The target is a bacterial dioxygenase, or possibly one domain of it, and the binder is a nanobody (VHH). The site is a patch of loops and strands where an exposed hydrophobic stretch lies among polar and positively charged side chains.

Target sequence: MAKHTVCKVDELPVGRMTAFKAEGRSVLVYHLEDGFFATQANCTHVFAPLARGKIVDGCRIQCPFHRAQFDIRSGEVVEWANFPPGVQLLNVVRGEKALKTYPVTIVKGEVRIEM

Starting nanobody: QVQLVESGGGLVQAGDSLRLSCAASGRTDSVSIYAWFRQAPGKEREFVAAINWDYDDIYYADSVRGRFTISKDNAKNTVNLRMNSLKSEDTAIYYCAAVSAEEIRDLTLLSSYSYWGQGTQVTVSS

Structure prediction before any mutation:
Amino acid sequence: MAKHTVCKVDELPVGRMTAFKAEGRSVLVYHLEDGFFATQANCTHVFAPLARGKIVDGCRIQCPFHRAQFDIRSGEVVEWANFPPGVQLLNVVRGEKALKTYPVTIVKGEVRIEM
Amino acid sequence: QVQLVESGGGLVQAGDSLRLSCAASGRTDSVSIYAWFRQAPGKEREFVAAINWDYDDIYYADSVRGRFTISKDNAKNTVNLRMNSLKSEDTAIYYCAAVSAEEIRDLTLLSSYSYWGQGTQVTVSS
């Protein structure tokens, strides 16, 4: 597994996230109150760019298109696509899918992901 | 610059299977969303299936879910569509399309895609 430097710790304030490209993949890195975390950058529902979503309650990422929510630390689905009302009828047969996550470490003030 | 070339179309009987392939030459890391569309005679081009190459996330149109399988082959740089239990209603020109993960908006809209192949004809006779 290779380590990739994303940014310095002070370049990403608590409550913020940044998109980063490593090994040909788009990754989203988050600074939460308890540390840094990383997930795949596109929603598993219809591939919406999660960087355009929002962090909810300091722990979840909400997709901008259909408001699916995922736990940032684990990638697990918290709420599947539910917006606009009725979207579940059109997409109910596609199973829920968690986000891929990546380990994040802090080394000498640098945020690094392991892939 | 990505170039997309479809192959594998042909004439088959209802109930048969067929495998389409989309060769993605000149692929860059930024272009990772791939889709199949189709256009039946006298109809608008419509979404069939999509794959996020980076993470293997997949989405199907309701009309083909359970019958069609989209996949990728990293070694060949292809996106494939295996079509099982074909019906006469599946008769169409099938097109491969692609767009960057950052630019994708609505998987089902033609305008979401930056690159298109020339299409391959699938004809299903009863």
């Amino acid at each position: 597994m290779a380590k990739h430097t994303v940014c310095k710790v002070d370049e990403l304030p608590v409550g913020r996230m940044t998109a980063f490209k490593a090994e040909g993949r788009s990754v989203l890195v988050y600074h939460l109150e308890d540390g840094f975390f990383a997930t795949q950058a596109n929603c598993t529902h219809v591939f919406a760019p999660l960087a355009r979503g929002k962090i909810v309650d300091g722990c979840r990422i909400q997709c901008p298109f259909h408001r699916a929510q995922f736990d940032i630390r684990s990638g697990e689905v918290v709420e599947w696509a539910n917006f606009p009302p009725g979207v579940q009828l059109l997409n109910v047969v596609r199973g829920e899918k968690a986000l891929k996550t990546y380990p994040v470490t802090i080394v000498k003030g640098e945020v690094r992901i392991e892939m | 610059q990505v170039q997309l070339v479809e192959s594998g179309g042909g004439l088959v009987q209802a109930g048969d299977s067929l495998r389409l392939s989309c060769a993605a030459s000149g692929r860059t890391d930024s272009v990772s969303i791939y889709a199949w569309f189709r256009q039946a005679p006298g109809k608008e081009r419509e979404f069939v299936a999509a794959i996020n190459w980076d993470y293997d996330d997949i989405y199907y149109a309701d009309s083909v879910r359970g019958r069609f399988t989209i996949s990728k082959d990293n070694a060949k740089n292809t996106v494939n569509l295996r079509m099982n239990s074909l019906k006469s209603e599946d008769t169409a020109i099938y097109y491969c399309a692609a767009v960057s993960a950052e630019e994708i908006r609505d998987l089902t809209l033609l305008s979401s895609y930056s690159y298109w192949g020339q299409g391959t004809q699938v004809t299903v006779s009863s």

Nothing here is measured: the structures are models, and every verdict rests on a predicted score for the interface. Residues are numbered sequentially along each chain, not by an antibody scheme. Each mutant is built on the incumbent, the best design so far, and its changes are kept only if it outscores that design.

## Mutant 1

What does I51E/R105N do to the starting design? Binder I51 in CDR2 grazes target F47, and R105 in CDR3 sits near the like charge of target R52.

Result: It is predicted to weaken binding greatly, and no reliable pose emerges. Removing a repulsion should help, so the cost may lie in putting a charge at hydrophobic position 51, though the two effects cannot be separated.

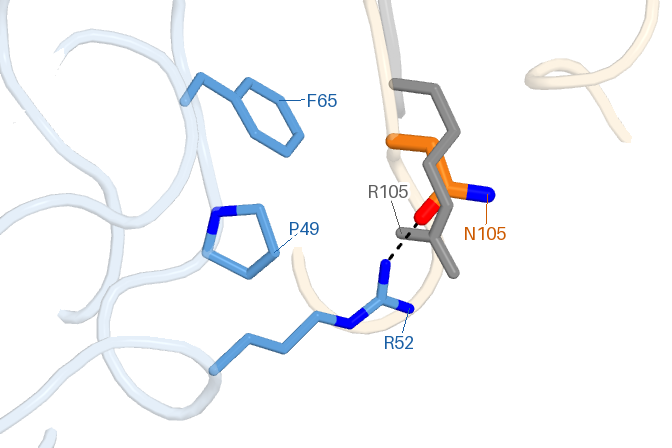
R105N near target P49, R52 and F65, with the old side chain gray, the new one orange and target residues blue. Here and below, any dashes link polar atoms that lie close in one sampled model; the text goes by what most predictions agree on, which may be fewer bonds.

## Mutant 2

How does S32D/D54N fare? Binder S32 in CDR1 has no steady contact, while D54 in CDR2 rests against target R25.

Result: The modelled interaction gets stronger, and this mutant becomes the incumbent. D32 forms a salt bridge with target K21 and a hydrogen bond to S26. N54 stays against R25 and hydrogen-bonds to the G24 backbone. These gains probably outweigh the losses, which include binder E102's bridge to K21, but neither change can claim the credit alone.

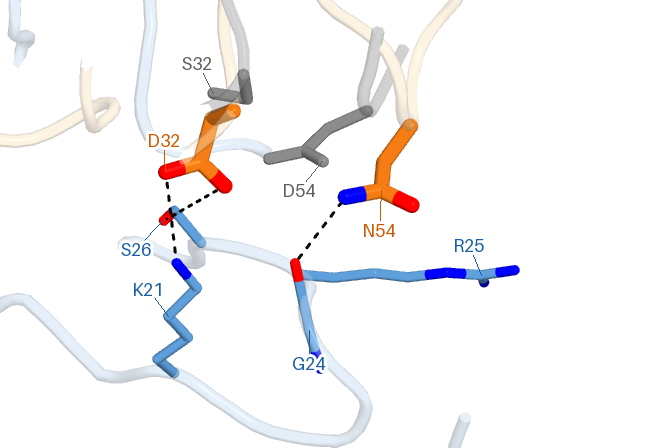
D54N and S32D with target K21, G24, R25 and S26.

## Mutant 3

What follows from D57Y/Y59L in CDR2? Binder D57 hydrogen-bonds to target Q40, forms a salt bridge with K97 and lies against T44 and F47. Its neighbour Y59 leans on target V46 and R94.

Result: The mutant is far inferior by the score and cannot be placed with confidence. Tyrosine lacks the charge to pair with K97, and leucine offers less surface than the ring it replaces. Either could matter.

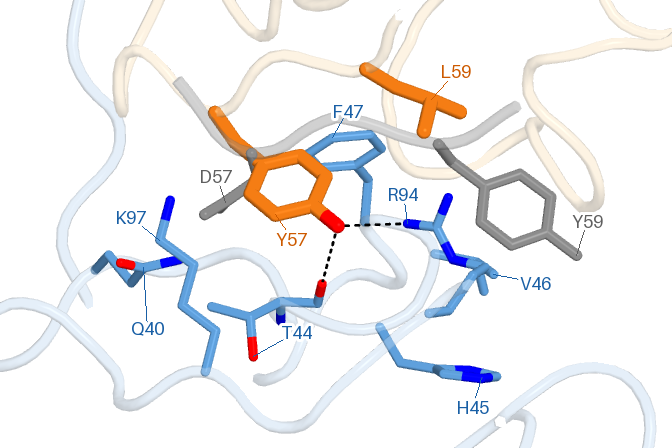
D57Y and Y59L among target Q40, V46, F47, R94 and K97.

## Mutant 4

What happens with V31Y/D57I? Binder V31 in CDR1 only brushes target K21, whereas D57 bonds to Q40 and K97.

Result: This is expected to be a much weaker binder, with an uncertain pose. Isoleucine could in principle pack against F47, but it offers nothing to the polar ends of Q40 and K97.

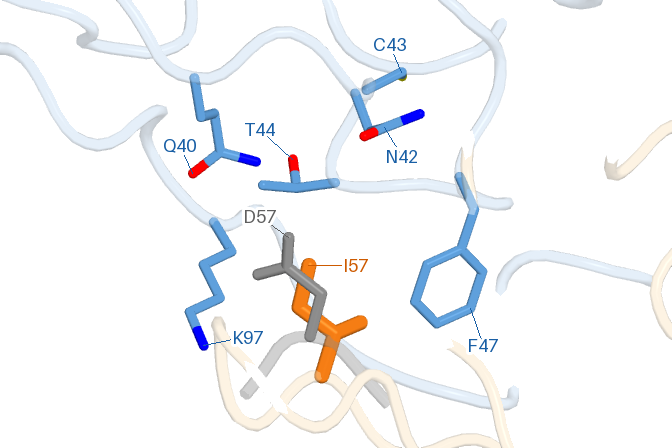
D57I beside target Q40, T44, F47 and K97.

## Mutant 5

How does D29S/D57L compare? Binder D29 in CDR1 hydrogen-bonds to target K21 through its backbone, and D57 pairs with K97.

Result: The pair is predicted to destabilize the complex severely, leaving no trustworthy model. Serine could keep a backbone bond, so the lost carboxylate at 57 is the likelier cause.

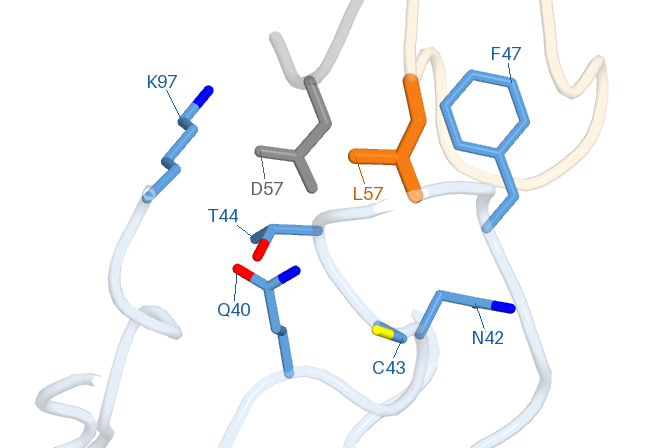
D57L with target Q40, T44, F47 and K97.

## Mutant 6

What is the effect of N54T/D57Y? Binder N54 contacts the target's G24 backbone and R25, while D57 engages Q40, T44, F47 and K97.

Result: The modelled interaction gets much weaker, and the pose is unresolved. D57Y has now fared poorly with different partners, which casts suspicion on it, although the shorter threonine may also miss G24.

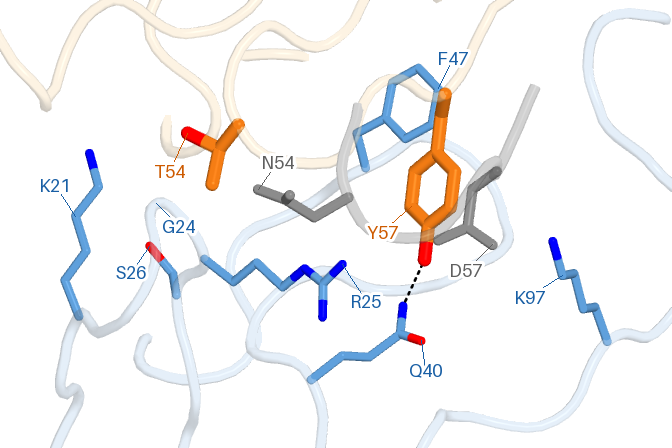
D57Y and N54T near target G24, R25, Q40, F47 and K97.

## Mutant 7

What about I51L/D57N? Binder I51 is at the fringe of target F47, and D57 holds its hydrogen bond to Q40 and its salt bridge to K97.

Result: Despite their mildness, these changes are predicted to weaken binding sharply, with no dependable pose. Asparagine keeps aspartate's size and can still hydrogen-bond, so the negative charge itself seems to matter. A contribution from I51L cannot be excluded.

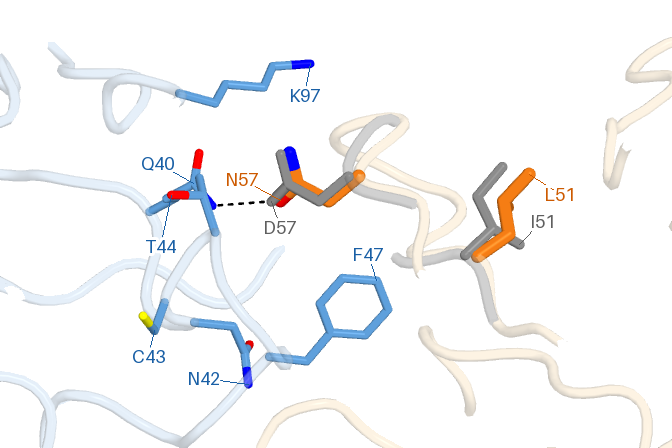
D57N and I51L with target Q40, T44, F47 and K97.

## Mutant 8

Where does N54D/R105Y lead? Binder N54 bonds to the target's G24 backbone and touches R25, and R105 lies against the similarly charged target R52.

Result: It is far inferior by the score, and its placement is unclear. Aspartate cannot donate a hydrogen bond to a backbone carbonyl as asparagine can. Yet the starting design docks with D54, so R105Y may share the blame.

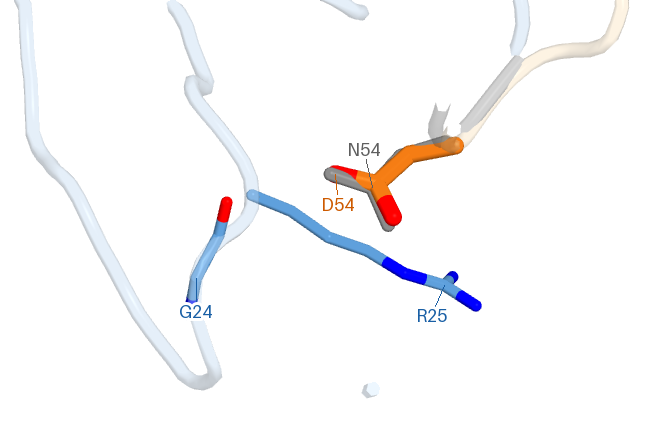
N54D next to target G24 and R25.

## Mutant 9

What does I33M/A101Y bring? Binder I33 in CDR1 sits against target F47, and the backbone of A101 in CDR3 hydrogen-bonds to target N42.

Result: A much weaker binder is expected, and no convincing complex forms in the model. A tyrosine may crowd a spot where the backbone comes close to the target, and flexible methionine may support F47 less well.

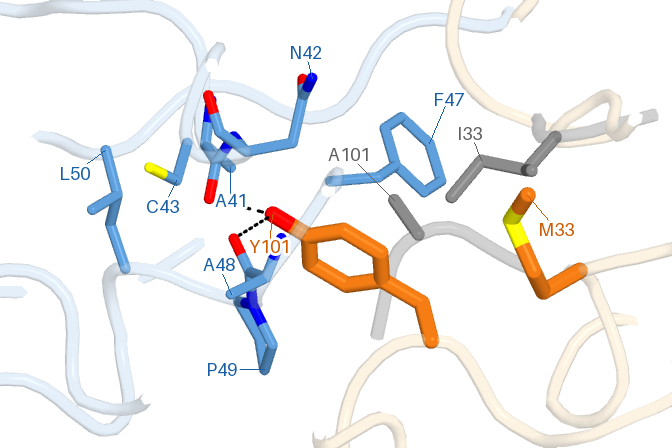
A101Y and I33M around target N42, F47, A48 and P49.

## Mutant 10

How does L107A/S111D in CDR3 turn out? Binder L107 lies against target V46 and F47, while S111 makes no lasting contact.

Result: It is predicted to stabilize the complex greatly and becomes the incumbent. A107 still touches both residues and adds a backbone-to-backbone hydrogen bond with V46, perhaps because a smaller side chain lets the loop settle closer. Binder Y59 gains target H45, E102 bonds again to K21 and S26, and R105 no longer clashes in charge with R52. Binder D29 and D32 each give up a hydrogen bond. D111 has no steady contact, but an indirect role remains possible.

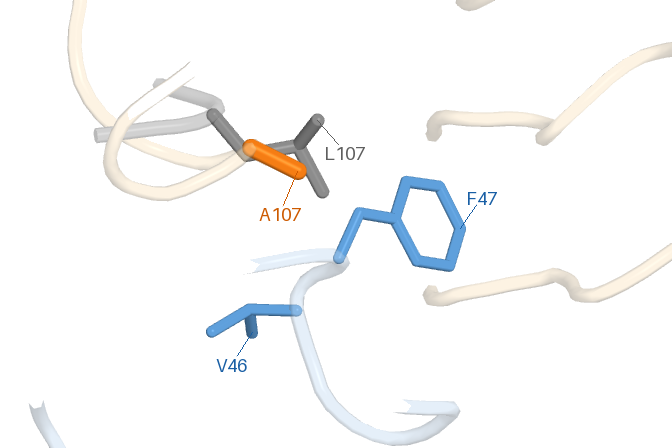
L107A against target V46 and F47.

## Mutant 11

What comes of N54D/A107P? Binder N54 hydrogen-bonds to the backbone of target G24, and A107 to that of V46.

Result: The modelled interaction gets far weaker. D54 still touches R25, and P107 still touches V46 and F47, but both hydrogen bonds disappear, as do binder Y59's contact with H45 and D106's with V46. This fits the chemistry, since aspartate lacks a side-chain donor and proline lacks a backbone NH.

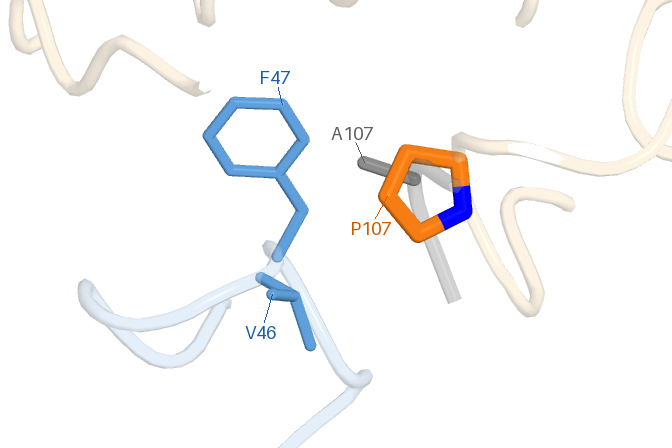
A107P with target V46 and F47.

## Mutant 12

How does I104M/T108W in CDR3 perform? Binder I104 rests on target F47 and P49, and T108 just reaches V46.

Result: This mutant is inferior by the score. W108 spreads over target V46, H66 and L90, but M104 loses P49. Binder Y59 also loses H45, and E102 loses K21 and S26. The added hydrophobic surface apparently fails to repay the disturbed contacts.

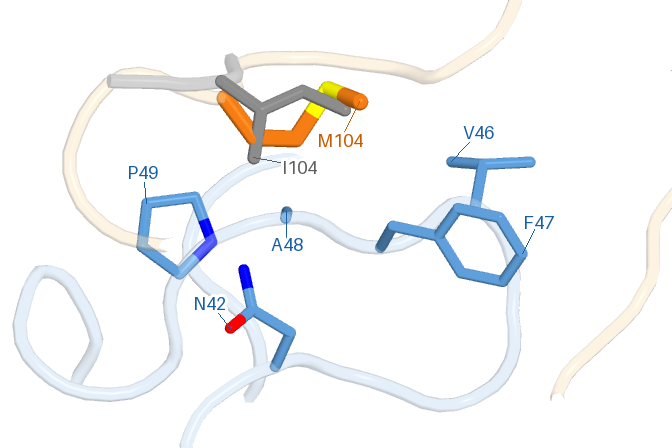
I104M near target V46, F47, A48 and P49.

## Mutant 13

What happens with A50M/N54Y in CDR2? Binder A50 touches target F47, and N54 meets G24 and R25.

Result: Binding is predicted to weaken greatly, with no credible pose. Both replacements are larger, so methionine may crowd F47, while tyrosine is unlikely to reproduce the short link to G24.

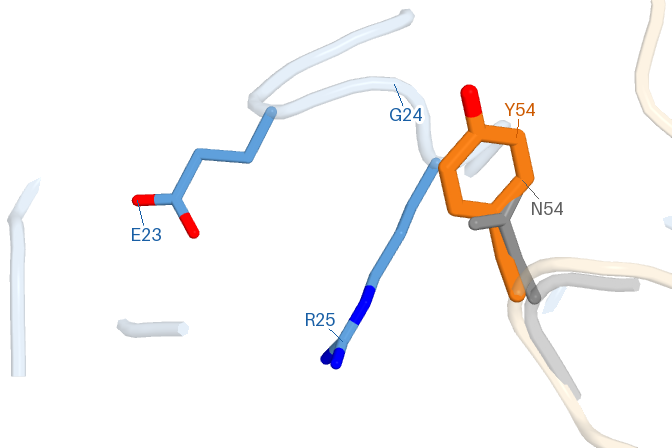
N54Y beside target E23, G24 and R25.

## Mutant 14

What does D57F/I104N do? Binder D57 bonds to target Q40 and K97, and I104 covers F47 and P49.

Result: The changes are predicted to destabilize the complex heavily, and the model settles on no firm pose. Each plausibly mismatches its surroundings, with a nonpolar ring facing a lysine and an amide facing a hydrophobic patch.

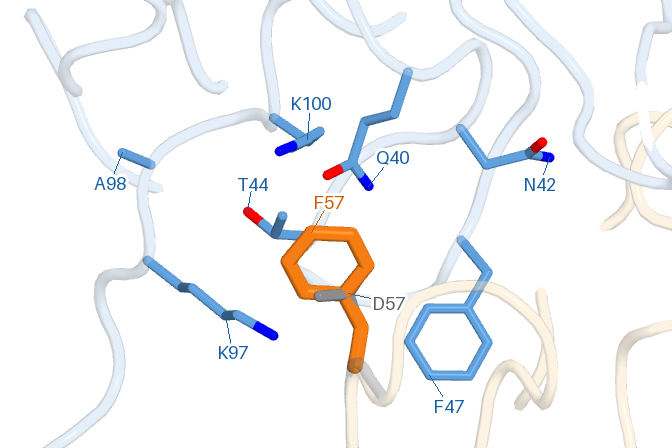
D57F overlaid on the incumbent's pose, with target Q40, T44, F47 and K97.

## Mutant 15

How does D29Y/A107G fare? Binder D29 now only skims target K21, while A107 contacts V46 and F47 and shares a backbone hydrogen bond with V46.

Result: It is expected to be a far weaker binder, and its docking is uncertain. Glycine could keep the backbone bond, but it removes the methyl group and may loosen the loop. The contacts say little about D29Y's part.

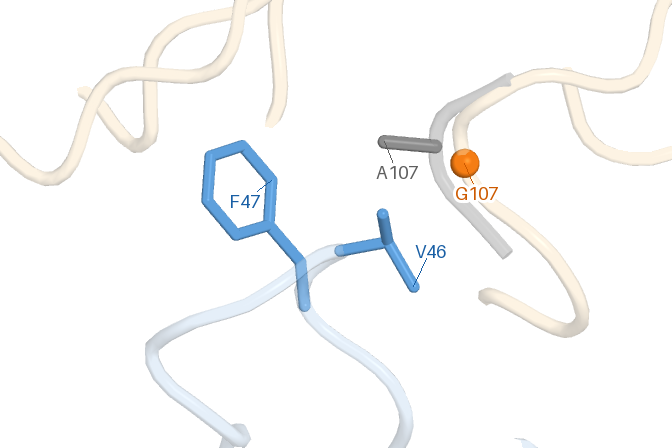
A107G overlaid on the incumbent's pose, with target V46 and F47.

## Mutant 16

What is the effect of Y59W/A101H? Binder Y59 lies on target H45 and V46, and the A101 backbone bonds to N42.

Result: The mutant is greatly inferior by the score. W59 and H101 keep those contacts and add target R94 and S26, respectively. However, binder D32 and E102 both lose their salt bridges to K21, and E102 loses its bond to S26. Histidine may intrude on this polar cluster, consistent with bulk at 101 also being a suspect in mutant 9.

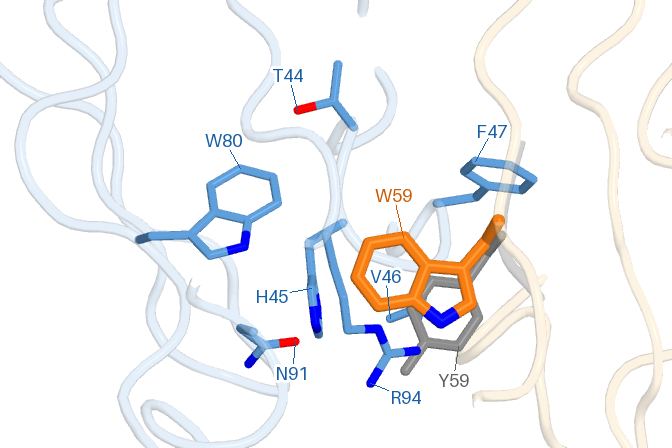
Y59W among target H45, V46, F47 and R94.

## Mutant 17

What follows from Y55G/D56E in CDR2? Binder Y55 lies against target R25, Q40, K100 and Y102 and hydrogen-bonds to S26, K97 and Y102. The D56 backbone also bonds to K97.

Result: The modelled interaction gets much weaker, and no pose is well supported. Glutamate could preserve a backbone bond, so losing the tyrosine's ring and hydroxyl is the more probable cause.

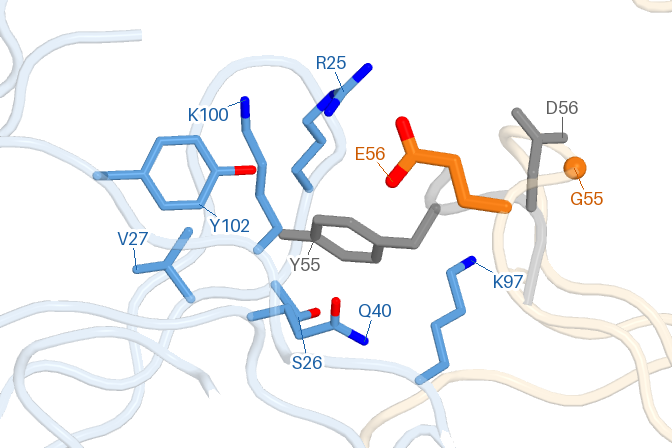
Y55G and D56E overlaid on the incumbent's pose, with target R25, S26, Q40, K97, K100 and Y102.

## The overall best

Mutant 10 carries S32D/D54N/L107A/S111D relative to the start. It is far superior to the starting design by the score, and its interface is modelled with confidence.

Final nanobody: QVQLVESGGGLVQAGDSLRLSCAASGRTDSVDIYAWFRQAPGKEREFVAAINWNYDDIYYADSVRGRFTISKDNAKNTVNLRMNSLKSEDTAIYYCAAVSAEEIRDATLLDSYSYWGQGTQVTVSS

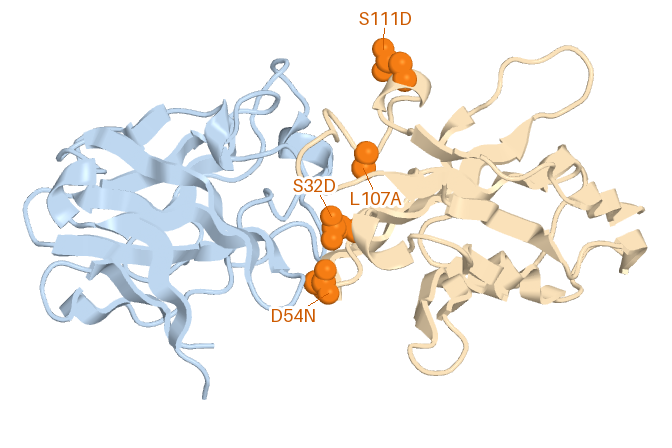
The whole final complex, with the target pale blue, the binder pale orange and side chains that differ from the start as orange spheres.

## What the target wants

Because changes always come in pairs, the preferences at single positions are inferences. In CDR2, the predictions favor aspartate at binder position 57, facing target Q40 and K97, and tyrosine at 55, nestled among R25, Q40, K100 and Y102. They also favor asparagine at 54 for the G24 backbone and tyrosine at 59 for H45 and V46.

Around target V46, F47 and P49, they favor compact hydrophobic side chains: binder I33, A50, I104 and A107, with the backbone of 107 free to bond to V46. Target K21 is best served by the acidic binder residues D32 and E102, with a small residue at 101.

The predictions argue against removing the charge at 57, stripping the ring from 55, placing proline or glycine at 107, and adding bulk that gains contacts at the expense of the salt bridges to K21.